# Mutating a minibinder against a HicB-like antitoxin protein

Target, a HicB-like antitoxin domain-containing protein: MKLKIYLQPSEEGGYTVIVPSLPGCISEGETKDEAIKNIREAIELYLEPVEDDVLTVSNAEEFELAI

Starting minibinder, 82 residues: NKQKKYLKKLYKEIKKKVKKKISEKMIKEIKKILKFLELYSLSQRTLKIIGYIIIRRLNKKGYSEEKALKKIKRLIKIIINQ

Modelled complex:
């Protein structure tokens, strides 16, 4: 899976990284390489299941799909 | 209601995972930040990332608490304005 990211220089140095397809998923690093490493970690954390994933759906089957 | 319960859980996780000694002043600032976040309808995914940011900034070597707090607040502002 490929995700678009944006690296923005920070005012205090280093980079802030955002993932436009994952609202609220950000990280940072002192170098571009560090920022990319850190956003991978943030993306993995963001994608872990949360209680808010539970939907109230009638007449539906639930499956888990590995990606 | 669910958000408030999740924020309490997040605070406990922050205290557990921050490996440096943090001052009482910094603890109060973290509590103020989390209380402030109750005013927004942020997803649990977004709140999870905020907790991760707080933990990383407070554990960062060579950072004063003042510098860590400034950076935490800046990153949270970016998240809220998305």
């Amino acid at each position: 899976m490929k995700l678009k990211i944006y690296l923005q220089p920070s005012e205090e140095g280093g980079y802030t990284v955002i993932v436009p397809s994952l609202p609220g998923c950000i990280s940072e690093g002192e170098t571009k390489d560090e920022a990319i490493k850190n956003i991978r970690e943030a993306i993995e954390l963001y994608l872990e299941p949360v209680e808010d994933d539970v939907l109230t759906v009638s007449n539906a089957e639930e499956f888990e799909l590995a990606i | 209601n669910k958000q408030k319960k999740y924020l309490k859980k997040l605070y406990k996780e922050i205290k557990k995972k921050v490996k440096k000694k943090i001052s009482e002043k910094m603890i109060k600032e973290i509590k103020k930040i989390l209380k402030f976040l109750e005013l927004y309808s942020l997803s649990q995914r977004t709140l999870k990332i905020i907790g991760y940011i707080i933990i990383r900034r407070l554990n960062k070597k060579g950072y004063s608490e003042e510098k860590a707090l400034k950076k935490i607040k800046r990153l949270i502002k970016i998240i809220i304005n998305q």

The site on the target has a nonpolar middle, including Cys25, Ile26, Ala42, Leu45 and Tyr46. Acidic residues border it: Glu12, Glu28, Glu30, Glu34, Glu41 and the stretch from Glu51 to Asp53. The starting binder meets this surface with helices 3 and 4 and neighbouring loop residues. All structures and changes in binding described here are computed, and none has been checked by experiment.

## Design 1: K48Q/K71M/R74Y

K48Q/K71M/R74Y underperforms the starting design in silico. Originally, binder Lys48 hydrogen-bonds to the target backbone at Leu45 and Glu48. On helix 4, Lys71 forms salt bridges with target Glu12 and Glu28, and Arg74 with Glu12. The mutant cannot be placed reliably on the target. Removing positive charge opposite an acidic surface is a plausible cause, and the start remains the running best.

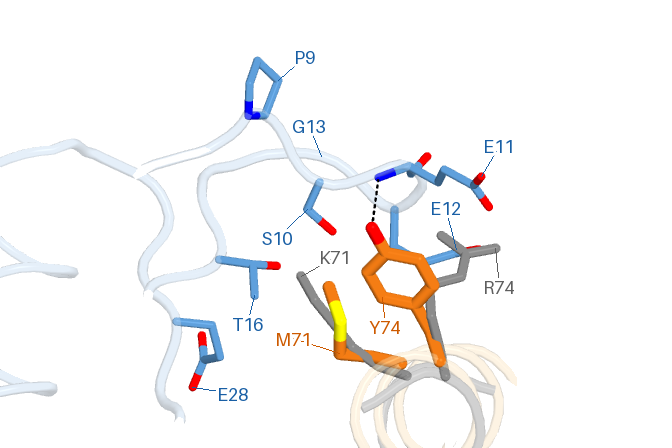
R74Y and K71M near target Glu12, Thr16 and Glu28, with old side chains gray, new ones orange and target residues blue. Dashes in these pictures mark polar contacts in a single prediction; only those that persist from model to model count as bonds in the text.

## Design 2: Y52S

Y52S leaves predicted binding about the same. Binder Tyr52, on helix 3, hydrogen-bonds to target Glu41 and rests against Ala42 and Leu45, whereas serine only grazes Leu45. The aromatic ring therefore seems to add little overall, despite its contacts. The mutation is not kept.

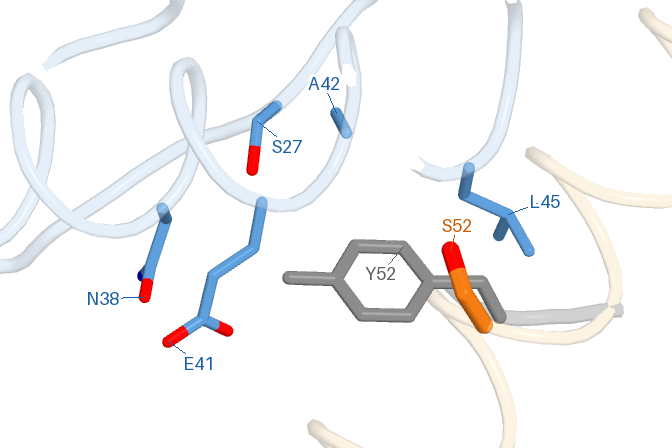
Y52S beside target Glu41, Ala42 and Leu45.

## Design 3: R45M/K48W/I49H

Predicted binding is far weaker with R45M/K48W/I49H. In the running best, binder Arg45 hydrogen-bonds to the target backbone from Tyr46 to Glu48 and pairs with Asp53. Binder Lys48 holds the same stretch of backbone, while Ile49 sits against target Cys25, Ala42 and Tyr46. Replacing these helix 3 residues together leaves no trustworthy model of the complex, and their separate costs are unknown.

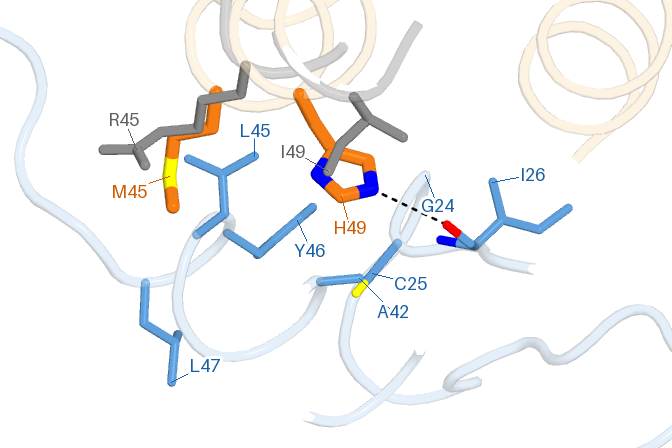
I49H and R45M near target Cys25, Ala42 and Tyr46.

## Design 4: R45P/R56E/K60R

R45P/R56E/K60R is expected to hurt. Binder Pro45 still touches target Tyr46 but loses arginine's hydrogen bonds and salt bridge, and neighbouring Gln44 gives up contacts with target Glu51 and Asp52. Binder Glu56 leaves target Asn38 and brings negative charge toward an acidic region. Binder Arg60 preserves the salt bridge to target Glu34, so the other mutations are the likelier causes.

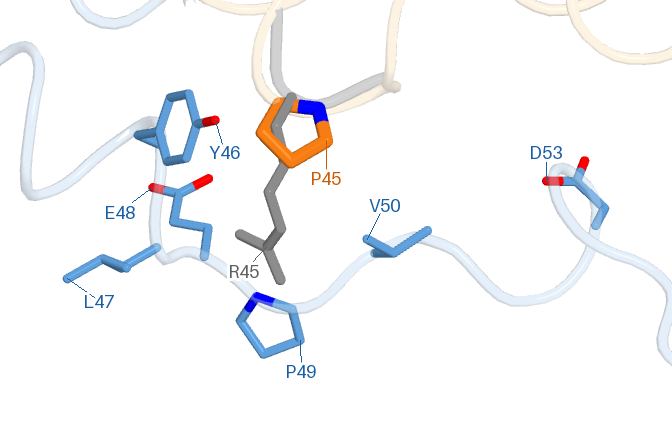
R45P beside target Tyr46, Val50 and Asp53.

## Design 5: Q44R/I55T

By the score, Q44R/I55T is level with the running best. Binder Gln44 hydrogen-bonds to target Asp52 and the backbone at Glu51 and Asp52. Arginine trades these bonds for a salt bridge to Asp52 while staying against Val50, apparently an even exchange. Binder position 55 makes no lasting target contact as either residue. Neither mutation is carried forward.

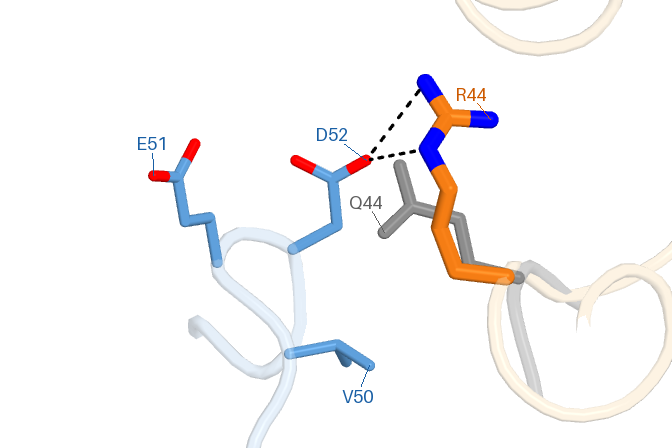
Q44R beside target Val50, Glu51 and Asp52.

## Design 6: I53L

I53L outperforms the starting design in silico and becomes the running best. Both side chains reach from helix 3 to Ile26 on a target strand. Elsewhere, binder Arg74 settles against target Glu12, and binder Arg57 loses its packing against target Glu28. Leucine generally suits a helix better than β-branched isoleucine and may fit better here, but the contacts do not clearly explain the gain.

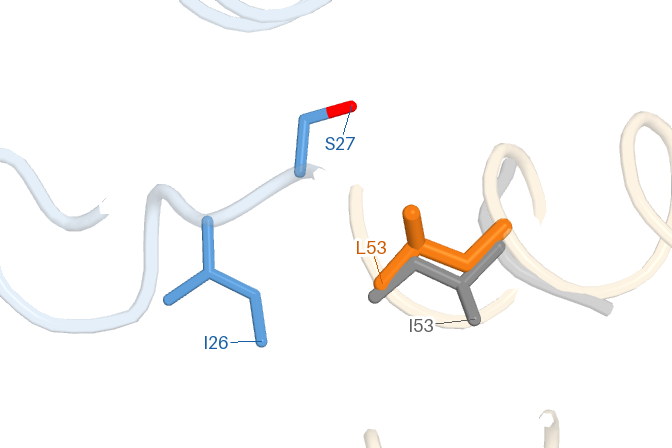
I53L next to target Ile26 and Ser27.

## Design 7: T46K/K60R

T46K/K60R is superior by the score, and both mutations are kept. Binder Thr46 only brushes target Pro23 and Gly24, while the longer lysine lies against them. In the loop after helix 3, Arg60 retains lysine's salt bridge to target Glu34 and also reaches Glu30. Binder Gln44 and Gln82 gain packing against target Glu51 and Gly24, respectively. Either mutation could account for the improvement.

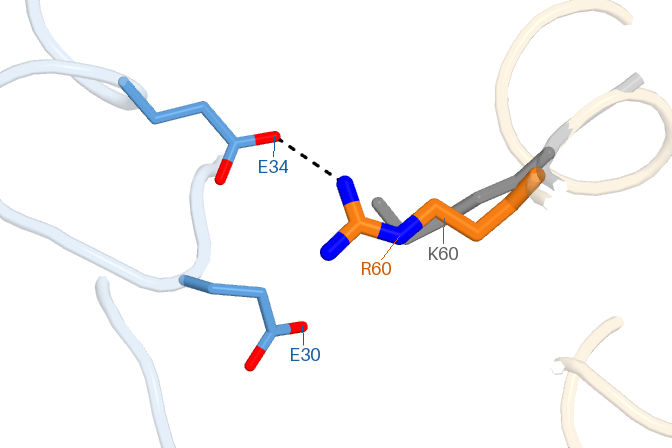
K60R near target Glu30 and Glu34.

## Design 8: R45I/I49P

R45I/I49P is expected to hurt badly, and it yields no dependable placement on the target. Isoleucine at binder position 45 cannot supply arginine's side-chain hydrogen bonds or its pairing with target Asp53. Proline replaces the binder side chain that covers target Ala42 and Tyr46. Because it lacks a backbone NH, it may also distort helix 3.

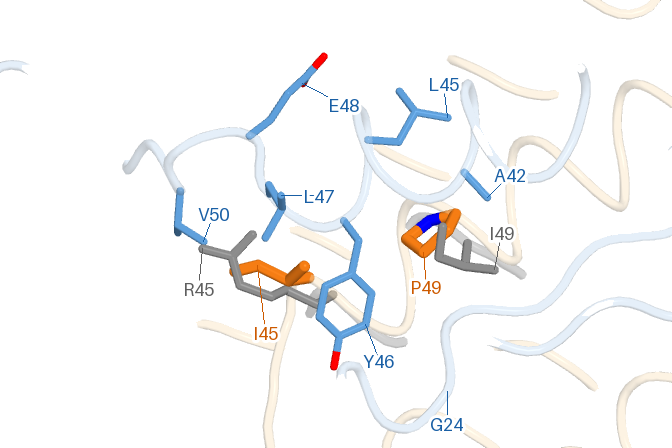
R45I and I49P near target Ala42, Tyr46 and Val50.

## Design 9: Y52R/R57N/K67R

With Y52R/R57N/K67R, predicted binding is stronger, and all three mutations join the running best. Binder Arg52 turns the hydrogen bond to target Glu41 into a salt bridge and stays against Leu45. Binder Asn57 gives up the salt bridge to target Glu28, but binder Arg60 now forms one there. On helix 4, Arg67 only skims target Glu12 and Glu30.

Binder Arg56 also gains a hydrogen bond to target Ser27, and binder Lys48 reaches target Val50. Better-placed positive charge may explain the result, though no mutation is tested alone.

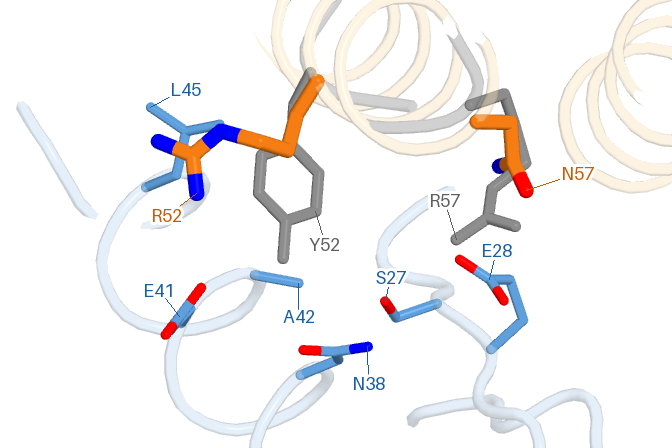
Y52R and R57N among target Glu28, Glu41 and Leu45.

## Design 10: R45A/L75K

R45A/L75K is inferior by the score. On helix 4, Lys75 keeps leucine's packing against target Ile26 and Glu28, adding salt bridges to Glu12 and Glu28 and a hydrogen bond to Thr16. Binder Ala45, however, retains only target Tyr46, and nearby binder Gln44 and Lys48 lose packing. The loss of Arg45 probably outweighs the new contacts, although lysine beside a nonpolar residue could carry its own cost.

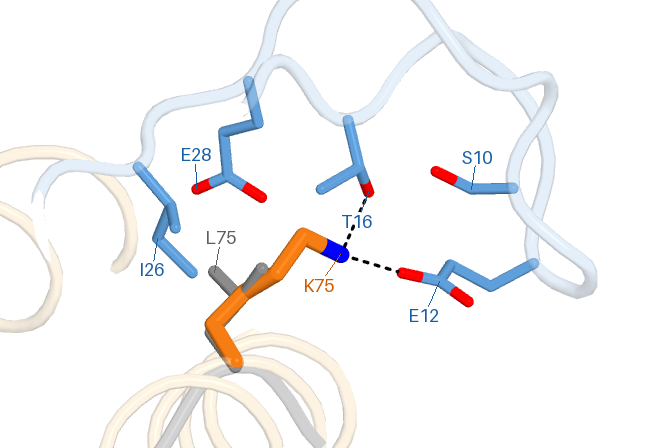
L75K among target Glu12, Thr16, Ile26 and Glu28.

## Design 11: K2E/L53F/R67W

In silico, K2E/L53F/R67W underperforms by a wide margin. Binder Phe53 lies against target Glu28 instead of Ile26, and binder Arg56 and Arg60 lose their salt bridges to that glutamate. The ring may be too bulky for leucine's place and crowd the charged pairs. Binder Trp67 gains contact with target Glu12, while Glu2 on helix 1 loses a faint contact with target Asp52. Either could also contribute.

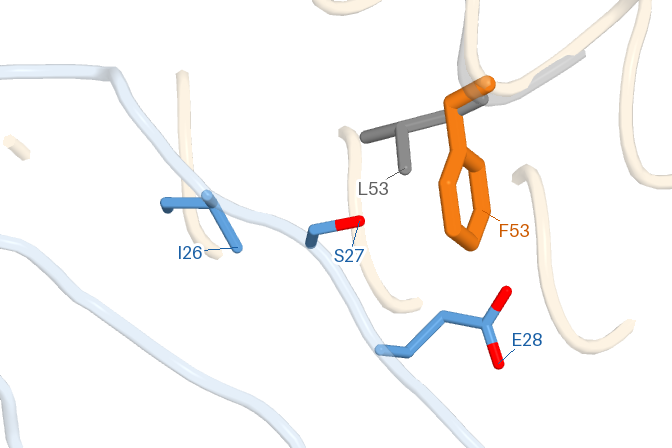
L53F beside target Ile26, Ser27 and Glu28.

## Design 12: Q44K/I49K/R67K

Q44K/I49K/R67K makes predicted binding much weaker, with no reliable bound arrangement. In the running best, binder Gln44 hydrogen-bonds to target Glu51 and Asp52, and binder Arg67 is peripheral. Binder Ile49 covers target Cys25, Ala42 and Tyr46. Lysine there would push a charge into a largely nonpolar patch, which makes I49K the leading suspect.

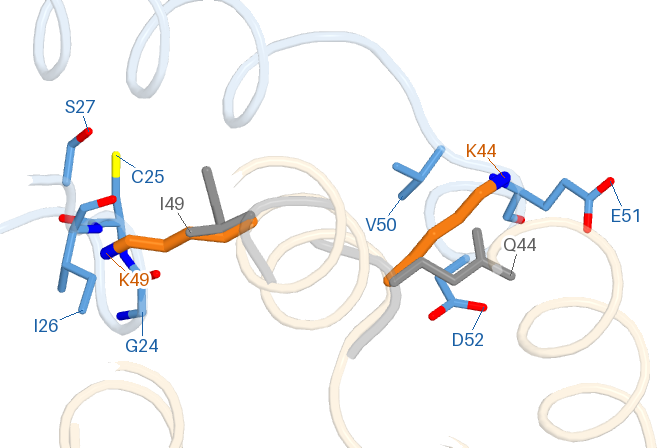
I49K and Q44K, overlaid on the earlier design's pose, near target Cys25, Ile26, Val50 and Asp52.

## Design 13: R45L/R67K

R45L/R67K is far inferior by the score. Binder Leu45 keeps contact with target Tyr46 but loses the backbone hydrogen bonds, the Val50 contact and the Asp53 salt bridge. Binder Gln44 also sheds contacts along target Val50 to Asp52. Binder Lys67 conserves its charge and touches target Glu12, so the damage probably comes from position 45, where nonpolar bulk seems a poor substitute for arginine.

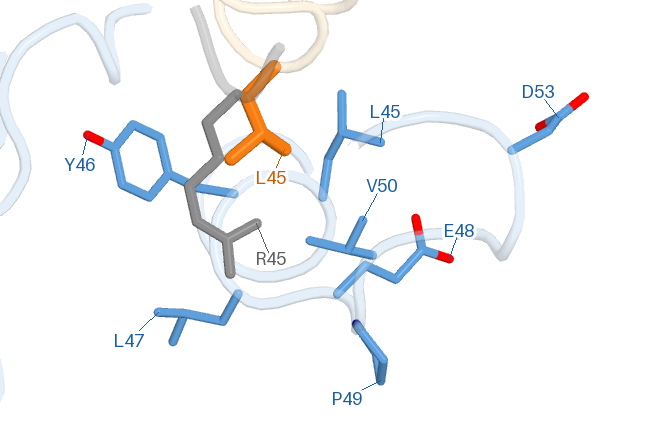
R45L near target Tyr46, Glu48, Val50 and Asp53.

## Design 14: Q44K

Q44K alone is expected neither to help nor to hurt, and it is not kept. Binder Lys44 stays against target Val50 and Asp52, replacing glutamine's hydrogen bonds with salt bridges to Glu51 and Asp52. This resembles the arginine in design 5 and strengthens the case against I49K in design 12.

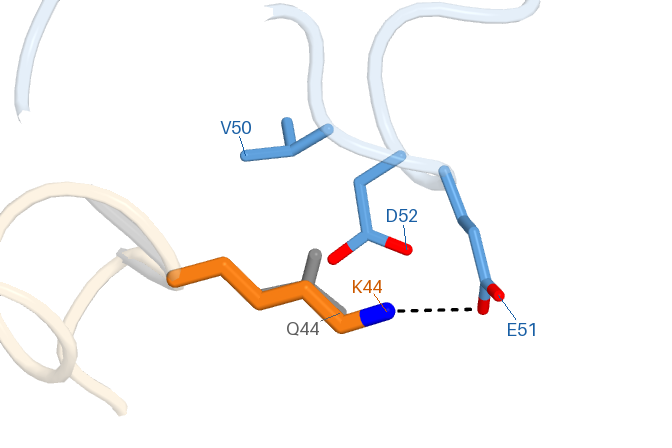
Q44K beside target Val50, Glu51 and Asp52.

## Design 15: K48E/L53A/R74N

K48E/L53A/R74N underperforms severely in silico, and its position on the target is uncertain. Glutamate at binder position 48 cannot donate lysine's hydrogen bonds to the target backbone. Binder Ala53 is probably too short to cover target Ile26. Binder Asn74 lacks the reach and charge with which arginine engages target Ser10, Thr16 and Glu12. Any of these losses could matter.

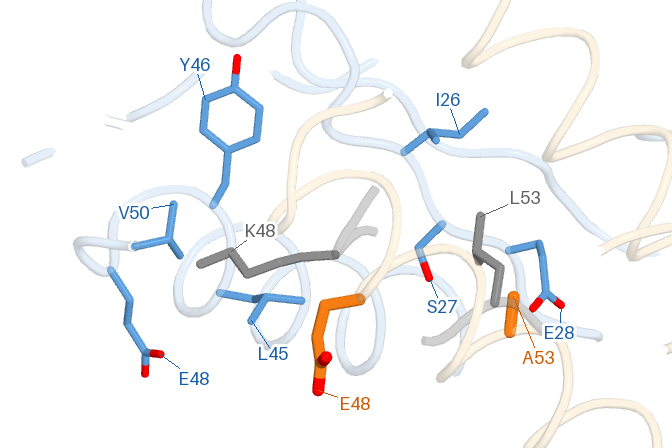
K48E and L53A near target Ile26, Leu45 and Glu48.

## Design 16: R52E/L53M/R56K

Predicted binding is far weaker for R52E/L53M/R56K. Binder Glu52 still touches target Leu45, but it loses the salt bridge to Glu41 and may repel that residue. Binder Met53 has no stable hold on target Ile26. Binder Lys56 pairs with target Glu41 but lacks arginine's contacts with Ser27, Glu28 and Asn38, perhaps because its smaller charged group cannot span them.

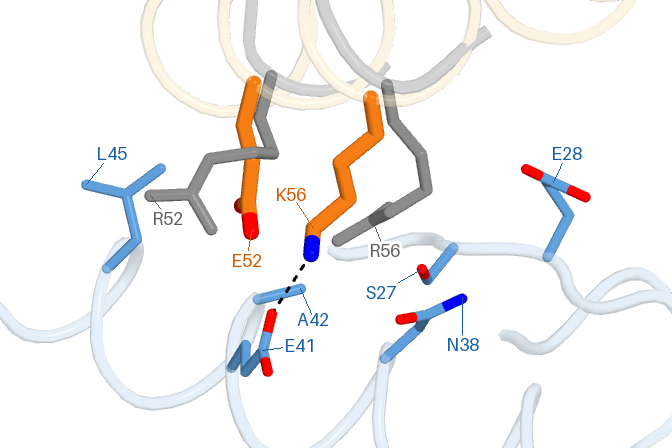
R56K and R52E among target Ser27, Glu28, Asn38 and Glu41.

## Design 17: K48G/R60V/L75V

K48G/R60V/L75V is expected to hurt greatly. Binder Gly48 loses the hydrogen bonds to the target backbone and may loosen helix 3. Binder Val60 forfeits the salt bridges to target Glu28 and Glu34, while binder Val75 keeps target Ile26 but no longer reaches Glu28. The losses extend to unmutated positions: binder Leu53 leaves target Ile26, and binder Arg56 stops pairing with target Glu41.

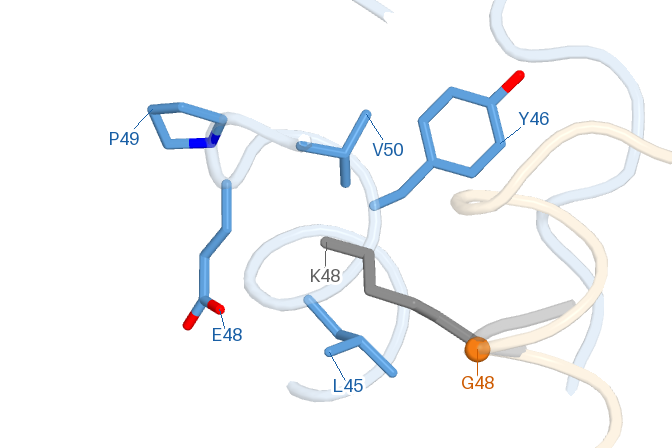
K48G beside target Leu45, Glu48 and Val50.

## The final design

Design 9 is the best overall. It carries T46K/Y52R/I53L/R57N/K60R/K67R, its interface is modelled with confidence, and its predicted binding is far stronger than that of the start.

Final sequence: NKQKKYLKKLYKEIKKKVKKKISEKMIKEIKKILKFLELYSLSQRKLKIIGRLIIRNLNRKGYSEERALKKIKRLIKIIINQ

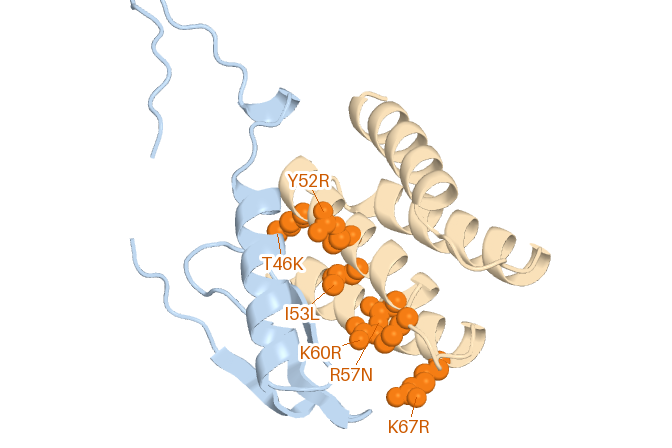
The whole final complex, with the target pale blue, the binder pale orange and side chains that differ from the start as orange spheres.

## What this target wants from a binder

The predictions favor aliphatic side chains over the nonpolar middle of the site. Binder Ile49 covers target Cys25, Ala42 and Tyr46, while binder Leu53, Leu75, Ile78 and Ile79 gather around target Ile26. Leucine at 53 is the only improvement isolated by a single mutation.

Around this core, they favor long, basic side chains. Binder Arg45 and Lys48 donate hydrogen bonds to the target backbone at the end of a helix, and every design replacing either fares worse, always alongside other mutations. Binder Arg52, Arg56 and Arg60 engage target Glu41, Glu28 and Glu34 between them, and binder Lys71 and Arg74 meet the acidic region around target Glu12. Binder position 44 accepts glutamine, arginine or lysine, and the final design manages without arginine at 57.

The combined mutations suggest what to avoid on the binder: nonpolar replacements at 45, polar residues or proline at 49, and acidic residues at 48, 52 or 56. Phenylalanine, alanine and methionine at 53 also appear only in designs with much weaker predicted binding, and removing the positive charge at 60, 71 or 74 likewise accompanies predicted losses.